The target was a cyclic nucleotide-binding domain-containing protein from Bacteroidota.

Target sequence: METLKQEIKDLSQGNKDQVAEIIHSLKSVRLAKGDFLLKAGQICRQYFFIDSGSIRLYYLKGSNDYTVWIGTAGQIFTDLESYLGQTESRLNFEAIENATVYTISKTNSDKLALKNNAYNTLLRRTVEIAFVNLSRNVISFQSEEASERYKRIEKEKNWIAQYPLKYISSFIGVTQSSLSRLRAKKD

Starting nanobody, numbered sequentially along the chain: QVQLQESGGGLVQPGSSLRLSCAASGFLFEAYAMHWVRQAPGKGPEWVSIIQGLTGITNYATSVKGRFSISRDNPSKTLYLQMNSLRPEDSAVYYCARDSDSDDDSYDHLKKIDYRGQGTQVTVSS

Modelled complex:
């Protein structure tokens, strides 16, 4: 909880009591590798707070999957389209290693937002950060080669040492064999 | 005790408009998403629309999209359904319904409703 508690404190800008109230509103869920927090087709009714482990956010098309993100400790997320509109999610949220995740239901999140303004600040800043990241990814796919996206992951994330190449290739938009060739050229 | 009281139904001609109201009490109304559900004679319930408590974001069944508009007034704890361009197939008992505070993800809006009112009858005939 230490990383997650610090992230909540930083994003919420709340005092001790406000941060404690946020944390006490969360329910812990332990996941084994391969367990799902959300399956495509479900209507998402929760926000997720990662305490430990890794959650892969992805969708399926044809015989392939496409990684949208890999969430790690301290990260806060949901399927906002599904969550806000109460529509079917296009995404799967799957534990790709053993994980502990804290959750809050949509209704309990709204109740908390009505009485804890630091929680409102937390959610707002969480969404702002996600939007900036999404915008950068869109620009990257429109204007950069996959090798540039790989270099950025290599510099800014420890994903290469931690995760199977198939998830990394899925995230940067190439086949696993193409990623292996990109890595071989670098050497 | 959760109470939901619908009103505003009636007998109208095709192409007419009606506005349904629902007075809510006994819970923190603004924290809950709210639904309209309808049930025609001899048929199962049909989900019509949802509105979120805080954001006000709405969604509609395809059968009513573009003709019906859901709204809410949180200070007065009132939910509304504006029904325009009414058709005979819109004839049903209309229920105001509260979204559950369950954290289970679901494939079906109807399974996530925990309370509904007595309903108000809408009849569209020439």

All structures and binding outcomes described here were predicted by computer, and none was measured.

The first candidate put aspartate in place of both Ser106 and Tyr107 in the binder's CDR3. Ser106 had shared a backbone hydrogen bond with target Ile43, and Tyr107 had rested on target Gly41 and Gln42. It ranked far worse than the starting design, which remained the current lead. No reliable complex emerged, possibly because the pair removed an aromatic surface and added negative charge to an already acidic loop.

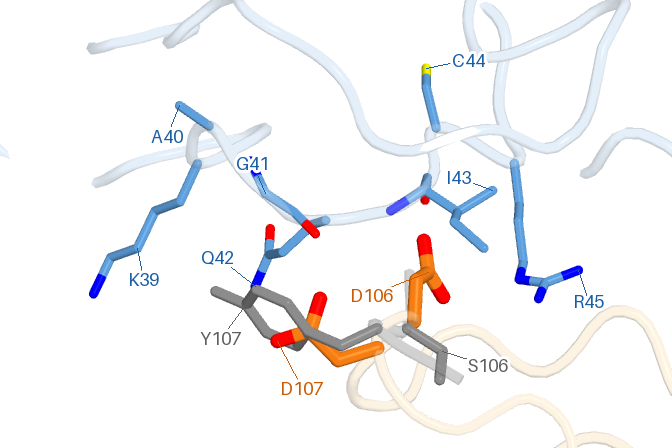
Aspartate in place of Ser106 and Tyr107 near target Gly41 to Arg45, with old side chains gray, new ones orange and target residues blue. Dashes in these pictures mark polar contacts in a single prediction; the description keeps to bonds found in a majority of the models.

Next came glutamate in place of CDR3 Ser100, whose backbone had hydrogen-bonded to target Arg45 and Thr107. This was predicted to diminish binding. The binder's placement became uncertain, and a long, charged side chain may have fitted poorly so close to the target.

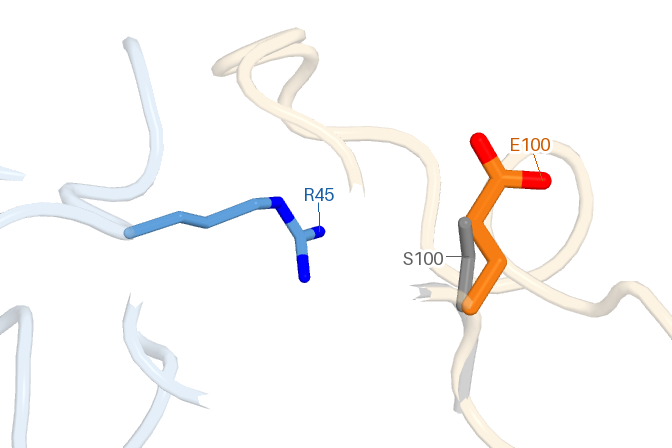
Glutamate in place of Ser100, beside target Arg45.

Histidine was tried in place of CDR3 Lys112, which had lain against target Arg45, bringing two positive charges together. The candidate ranked higher and became the current lead. His112 still touched Arg45 and now hydrogen-bonded to it, although binder Asp99 and Ser100 lost their bonds to that arginine. Relief of charge repulsion was the likely benefit, since histidine is mostly neutral.

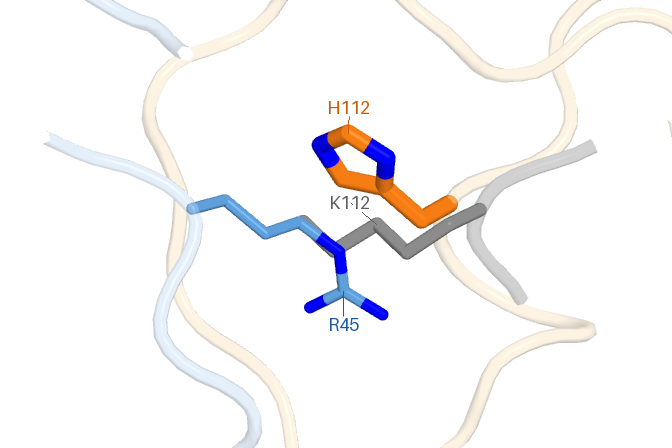
Histidine in place of Lys112, beside target Arg45.

In CDR1, arginine went in place of Tyr32, which had covered target Thr107 and Lys111 and hydrogen-bonded to the lysine. A large predicted loss followed. The complex could not be modelled with confidence, plausibly because a positive charge near Lys111 compounded the removal of the ring.

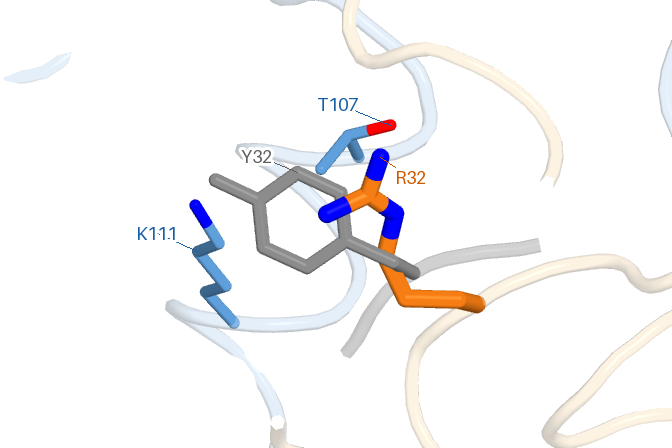
Arginine in place of Tyr32, with target Thr107 and Lys111.

Another candidate combined arginine in place of CDR2 Ile57 with glycine in place of CDR3 Asp103. Ile57 had touched target Leu84, while Asp103 had sat against target Gln46 and Ser105. It ranked far lower and had no dependable binding geometry. Either the disturbed hydrophobic contact or a looser CDR3 could have been responsible.

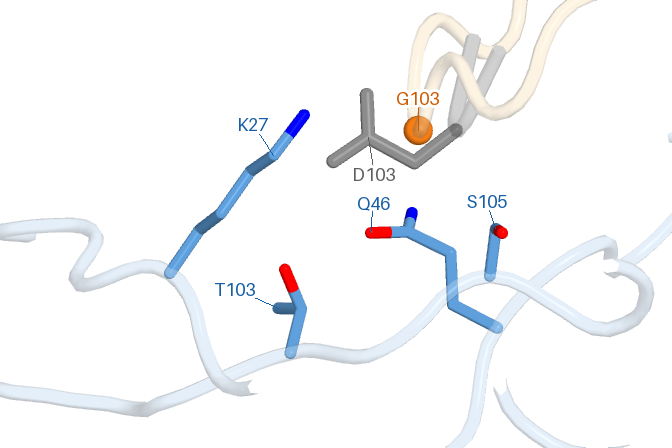
Glycine in place of Asp103, with target Lys27, Gln46, Thr103 and Ser105.

Glutamine was then put in place of Tyr32, the binder's ring against target Thr107 and Lys111. Predicted affinity decreased. Gln32 only grazed those residues, and binder Asp101 lost a backbone hydrogen bond to target Ser105. A flexible polar side chain apparently could not stand in for the broad face of tyrosine.

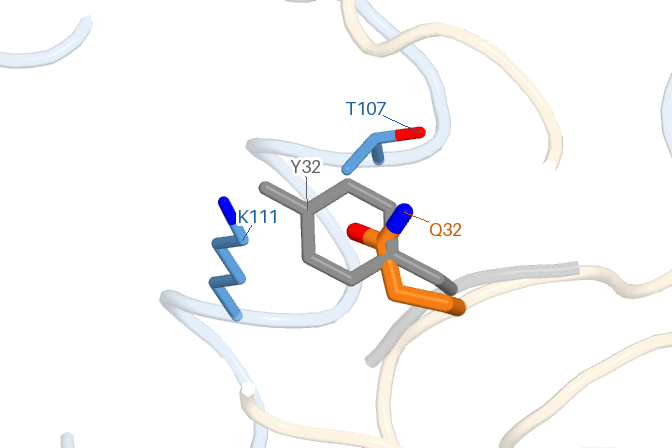
Glutamine in place of Tyr32, with target Thr107 and Lys111.

Tyrosine in place of CDR3 Asp99 was paired with alanine in place of Ser106. In the current lead, Asp99 had only brushed target Thr107, whereas Ser106 had hydrogen-bonded to target Ile43 and Arg45. The pair was predicted to diminish binding sharply. Tyr99 reached target Arg45 and Lys106, but Ala106 kept neither of the serine's bonds, and binder Gln52 and Ser100 also lost contacts. These losses may have outweighed the additions, though neither replacement was tested alone.

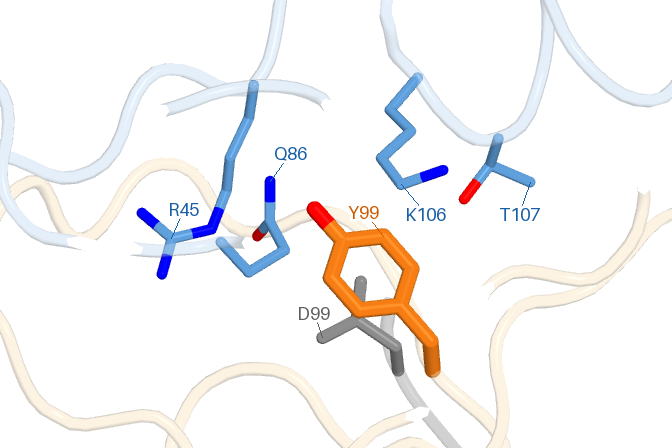
Tyrosine in place of Asp99, with target Arg45, Gln86, Lys106 and Thr107.

The next candidate carried valine in place of CDR2 Leu54 and phenylalanine in place of Tyr107. Leu54 had contacted target Asp110 and Leu114, and Tyr107 had lain on target Gly41 and Gln42. It ranked worse. Phe107 preserved the ring's contacts, while Val54 no longer reached Leu114. Shortening the leucine seemed the likelier cause, but a role for the tyrosine hydroxyl was not excluded.

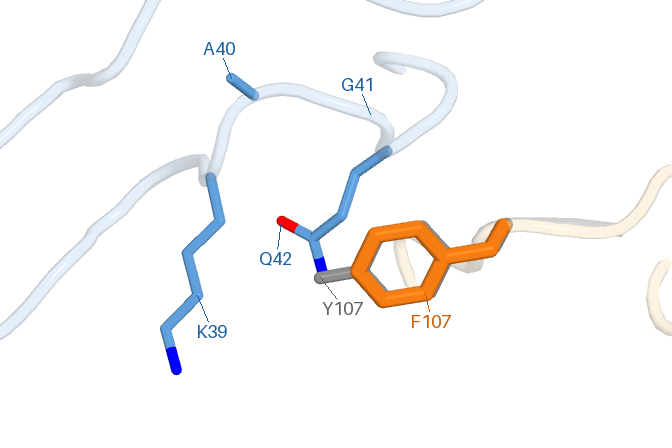
Phenylalanine in place of Tyr107, along target Lys39 to Gln42.

Glutamine in place of Leu54 was combined with asparagine in place of Ser106. The leucine had met target Asp110 and Leu114, and the serine had bonded to target Ile43 and Arg45. Predicted affinity decreased markedly. Gln54 retained only Leu114, and Asn106 only the backbone bond to Ile43. Added polarity beside Leu114 or extra bulk in CDR3 may have contributed.

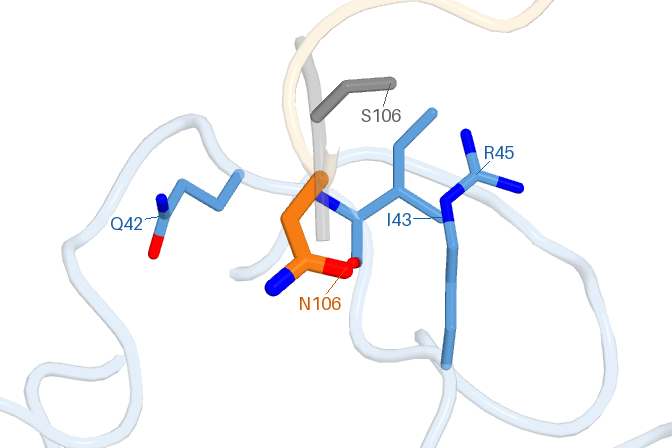
Asparagine in place of Ser106, with target Gln42, Ile43 and Arg45.

Threonine went in place of CDR3 Asp101, which had formed a salt bridge with target Lys111, touched target Thr107 and bonded through its backbone to target Ser105. The result was a large predicted loss, with no trustworthy placement of the binder. Neutral threonine cannot form a salt bridge, which suggested that this charge pair was an important anchor.

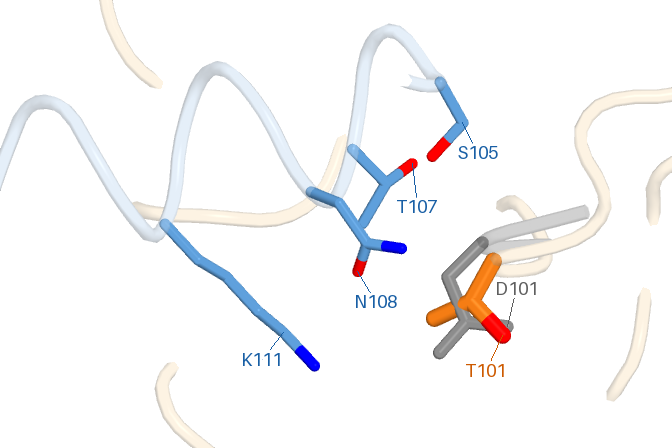
Threonine in place of Asp101, with target Ser105, Thr107, Asn108 and Lys111.

Arginine was introduced in place of CDR2 Asn59, which had made only glancing contact with target Gly85, Gln86 and Thr87. This candidate ranked far worse. Arg59 settled against Gly85 and Thr87, while binder Ser106 lost its backbone bond to target Ile43. The larger residue may have shifted the binder, although the contacts did not clearly explain so large an effect.

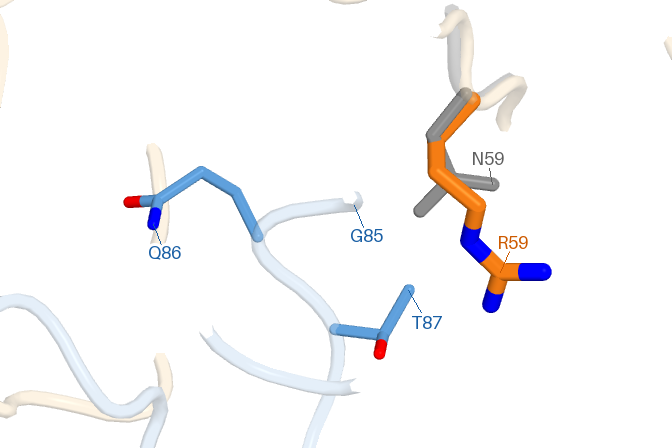
Arginine in place of Asn59, with target Gly85, Gln86 and Thr87.

Asparagine in place of CDR3 Asp105 came together with alanine in place of His112. Asp105 had hydrogen-bonded to target Gln42 and Gln46, and His112 to target Arg45. The pair was predicted to boost binding, and both replacements entered the current lead. Asn105 bonded to Gln46 and to the backbones of target Leu37 and Arg45, while resting against target Leu38 and Gln42. Ala112 scarcely met Arg45, which regained its bonds to binder Asp99 and Ser100. An amide both donates and accepts hydrogen bonds, so it may have suited the target backbone better than a carboxylate, but this candidate did not separate the two replacements.

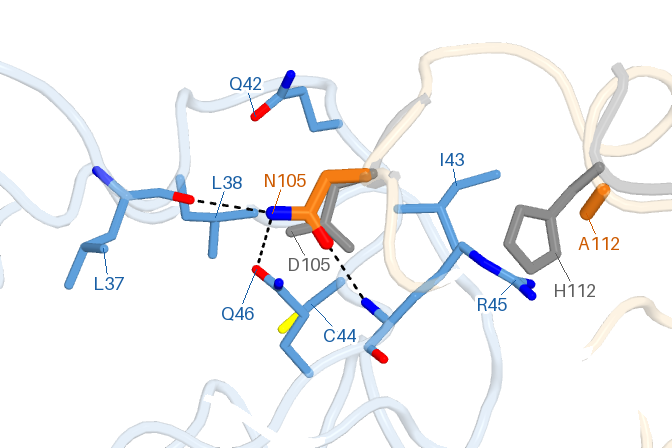
Asparagine in place of Asp105 and alanine in place of His112, with target Leu37, Leu38, Gln42, Arg45 and Gln46.

Threonine was tried in place of CDR3 Ser102, whose backbone had bonded to target Arg45. The ranking was essentially unchanged, and the current lead was kept. Thr102 lightly touched target Arg45 and Ser105, and binder Ser100 and Asp104 lost hydrogen bonds to the arginine. Those bonds apparently contributed little.

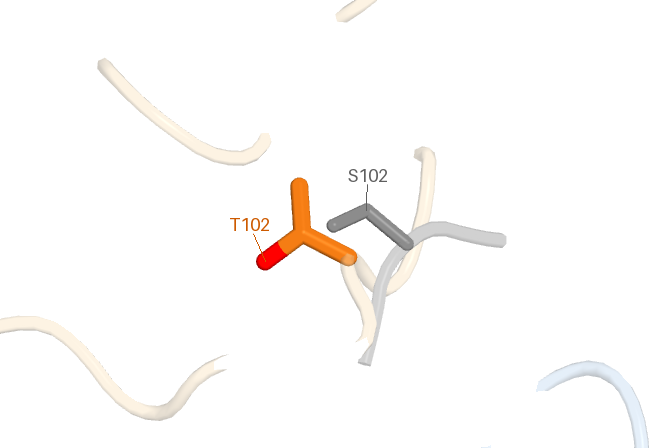
Threonine in place of Ser102 in the binder.

Glutamate was then put in place of Asp99, which had formed a salt bridge with target Arg45. Predicted affinity increased, making this the current lead. Glu99 paired with target Lys106 instead, binder Gln52 gained a hydrogen bond to the backbone of target Tyr83, and binder Asn105 and Ala112 fitted more closely against target Gln46 and Arg45. The extra methylene may have let the acid reach this basic patch while its neighbours settled more comfortably.

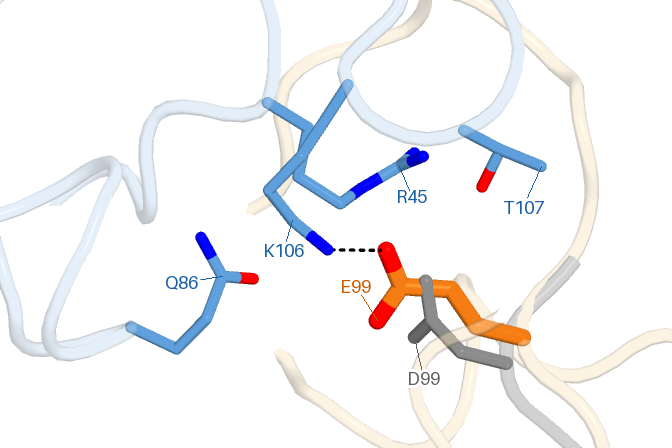
Glutamate in place of Asp99, with target Arg45, Gln86, Lys106 and Thr107.

A further candidate had tryptophan in place of CDR3 Asp108, which had hardly contacted target Ile43. It ranked lower. Trp108 lay against target Ile43 and Glu88, but binder Glu99 lost its salt bridge, and binder Gln52 and Asn59 lost bonds to the target backbone. Accommodating the bulky ring may have cost more elsewhere than it supplied locally.

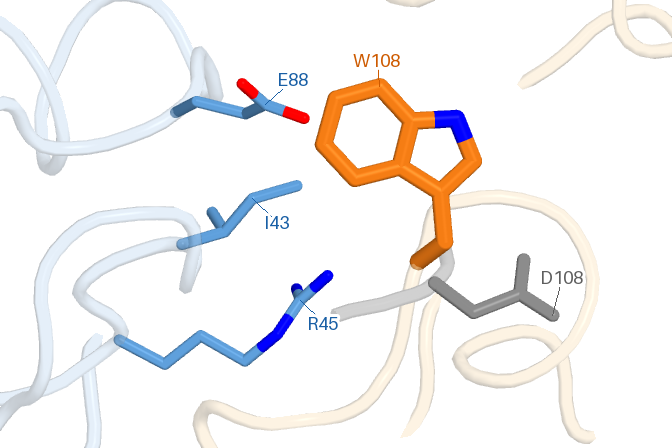
Tryptophan in place of Asp108, with target Ile43, Arg45 and Glu88.

Histidine was put back in place of Ala112, which by then rested on target Arg45. Predicted affinity stayed about level, so the current lead retained alanine. His112 also touched Arg45, while the bonds from binder Glu99 to target Lys106 and binder Gln52 to target Tyr83 disappeared, so neither seemed decisive. The tie also suggested that Asn105 had driven the earlier paired gain, although binder position 99 had changed in between.

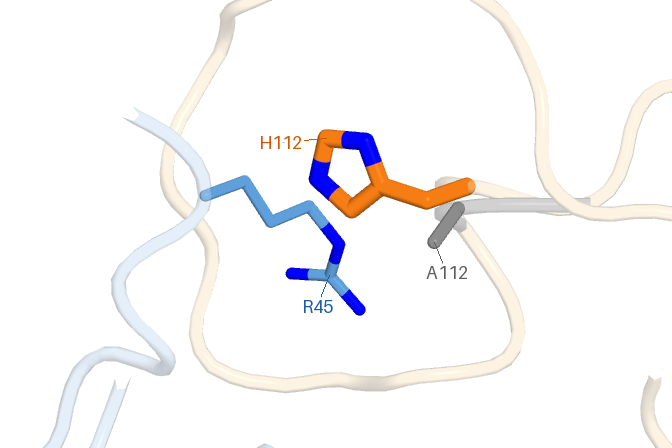
Histidine in place of Ala112, beside target Arg45.

Aspartate in place of Tyr32 was tested with asparagine in place of Ala112. The tyrosine had engaged target Thr107 and Lys111, and the alanine target Arg45. The candidate ranked far lower. Asn112 maintained contact with Arg45, but Asp32 hardly reached either partner, despite a charge complementary to Lys111. Loss of the ring was the probable cause, in line with the other Tyr32 replacements, though Asn112 may have contributed.

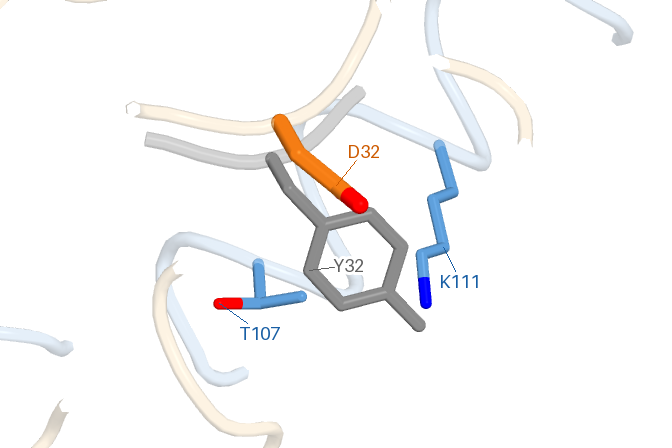
Aspartate in place of Tyr32, with target Thr107 and Lys111.

Tryptophan in place of Asp103 was combined with isoleucine in place of Asn105. Asp103 had hydrogen-bonded to target Gln46 and Thr103, and Asn105 to target Leu37, Arg45 and Gln46. This brought a predicted loss. Trp103 kept the backbone bond to Gln46 and leaned on target Lys27 and Ile104, while Ile105 merely touched Gln46. The added hydrophobic surface apparently did not compensate for the missing hydrogen bonds.

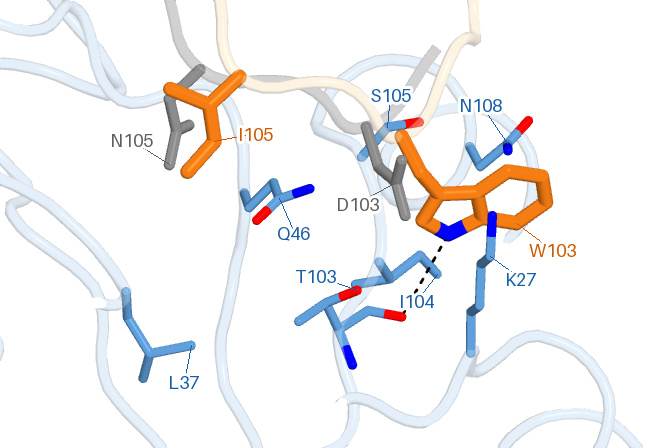
Tryptophan in place of Asp103 and isoleucine in place of Asn105, with target Lys27, Leu37, Gln46, Thr103 and Ile104.

The best candidate overall carried glutamate in place of Asp99, asparagine in place of Asp105 and alanine in place of Lys112. It ranked far better than the starting design, and its interface was modelled with confidence.

Final sequence: QVQLQESGGGLVQPGSSLRLSCAASGFLFEAYAMHWVRQAPGKGPEWVSIIQGLTGITNYATSVKGRFSISRDNPSKTLYLQMNSLRPEDSAVYYCARESDSDDNSYDHLKAIDYRGQGTQVTVSS

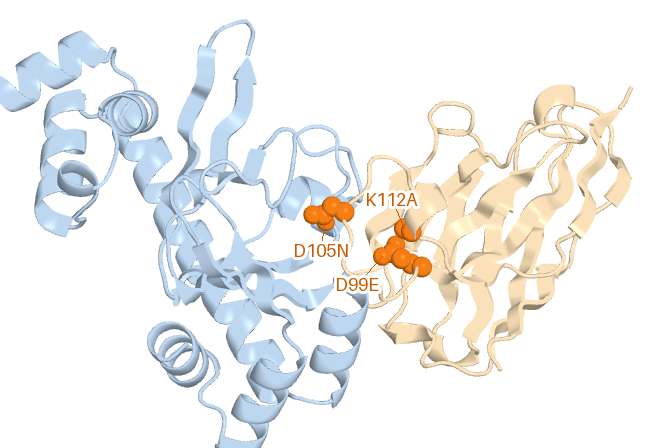
The whole final complex, with the target pale blue, the binder pale orange and the side chains that differ from the start as orange spheres.

The predictions favored a binder that met the target's basic residues with well-placed acids: Asp101 opposite target Lys111, and glutamate rather than aspartate at binder position 99, near target Lys106. Beside target Arg45, they favored an uncharged residue at binder position 112, with alanine and histidine ranking alike. Asparagine at binder position 105 appeared to suit the backbone of target Leu37 and Arg45. Tyrosine at binder position 32, against target Thr107 and Lys111, outranked every alternative tried. The best candidate also kept binder Leu54 and Ile57 on target Leu114 and Leu84, binder Asp103 by target Gln46, and binder Ser106 and Tyr107 along the target loop from Gly41 to Ile43, although these were varied only in pairs.

The predictions disfavored positive charge facing target Arg45 or Lys111, removal of the binder's Tyr32 ring or Asp101 charge, and the larger side chains tried at binder positions 59, 100 and 108. Preserving the existing fit and matching charges generally ranked higher than adding contact through bulk.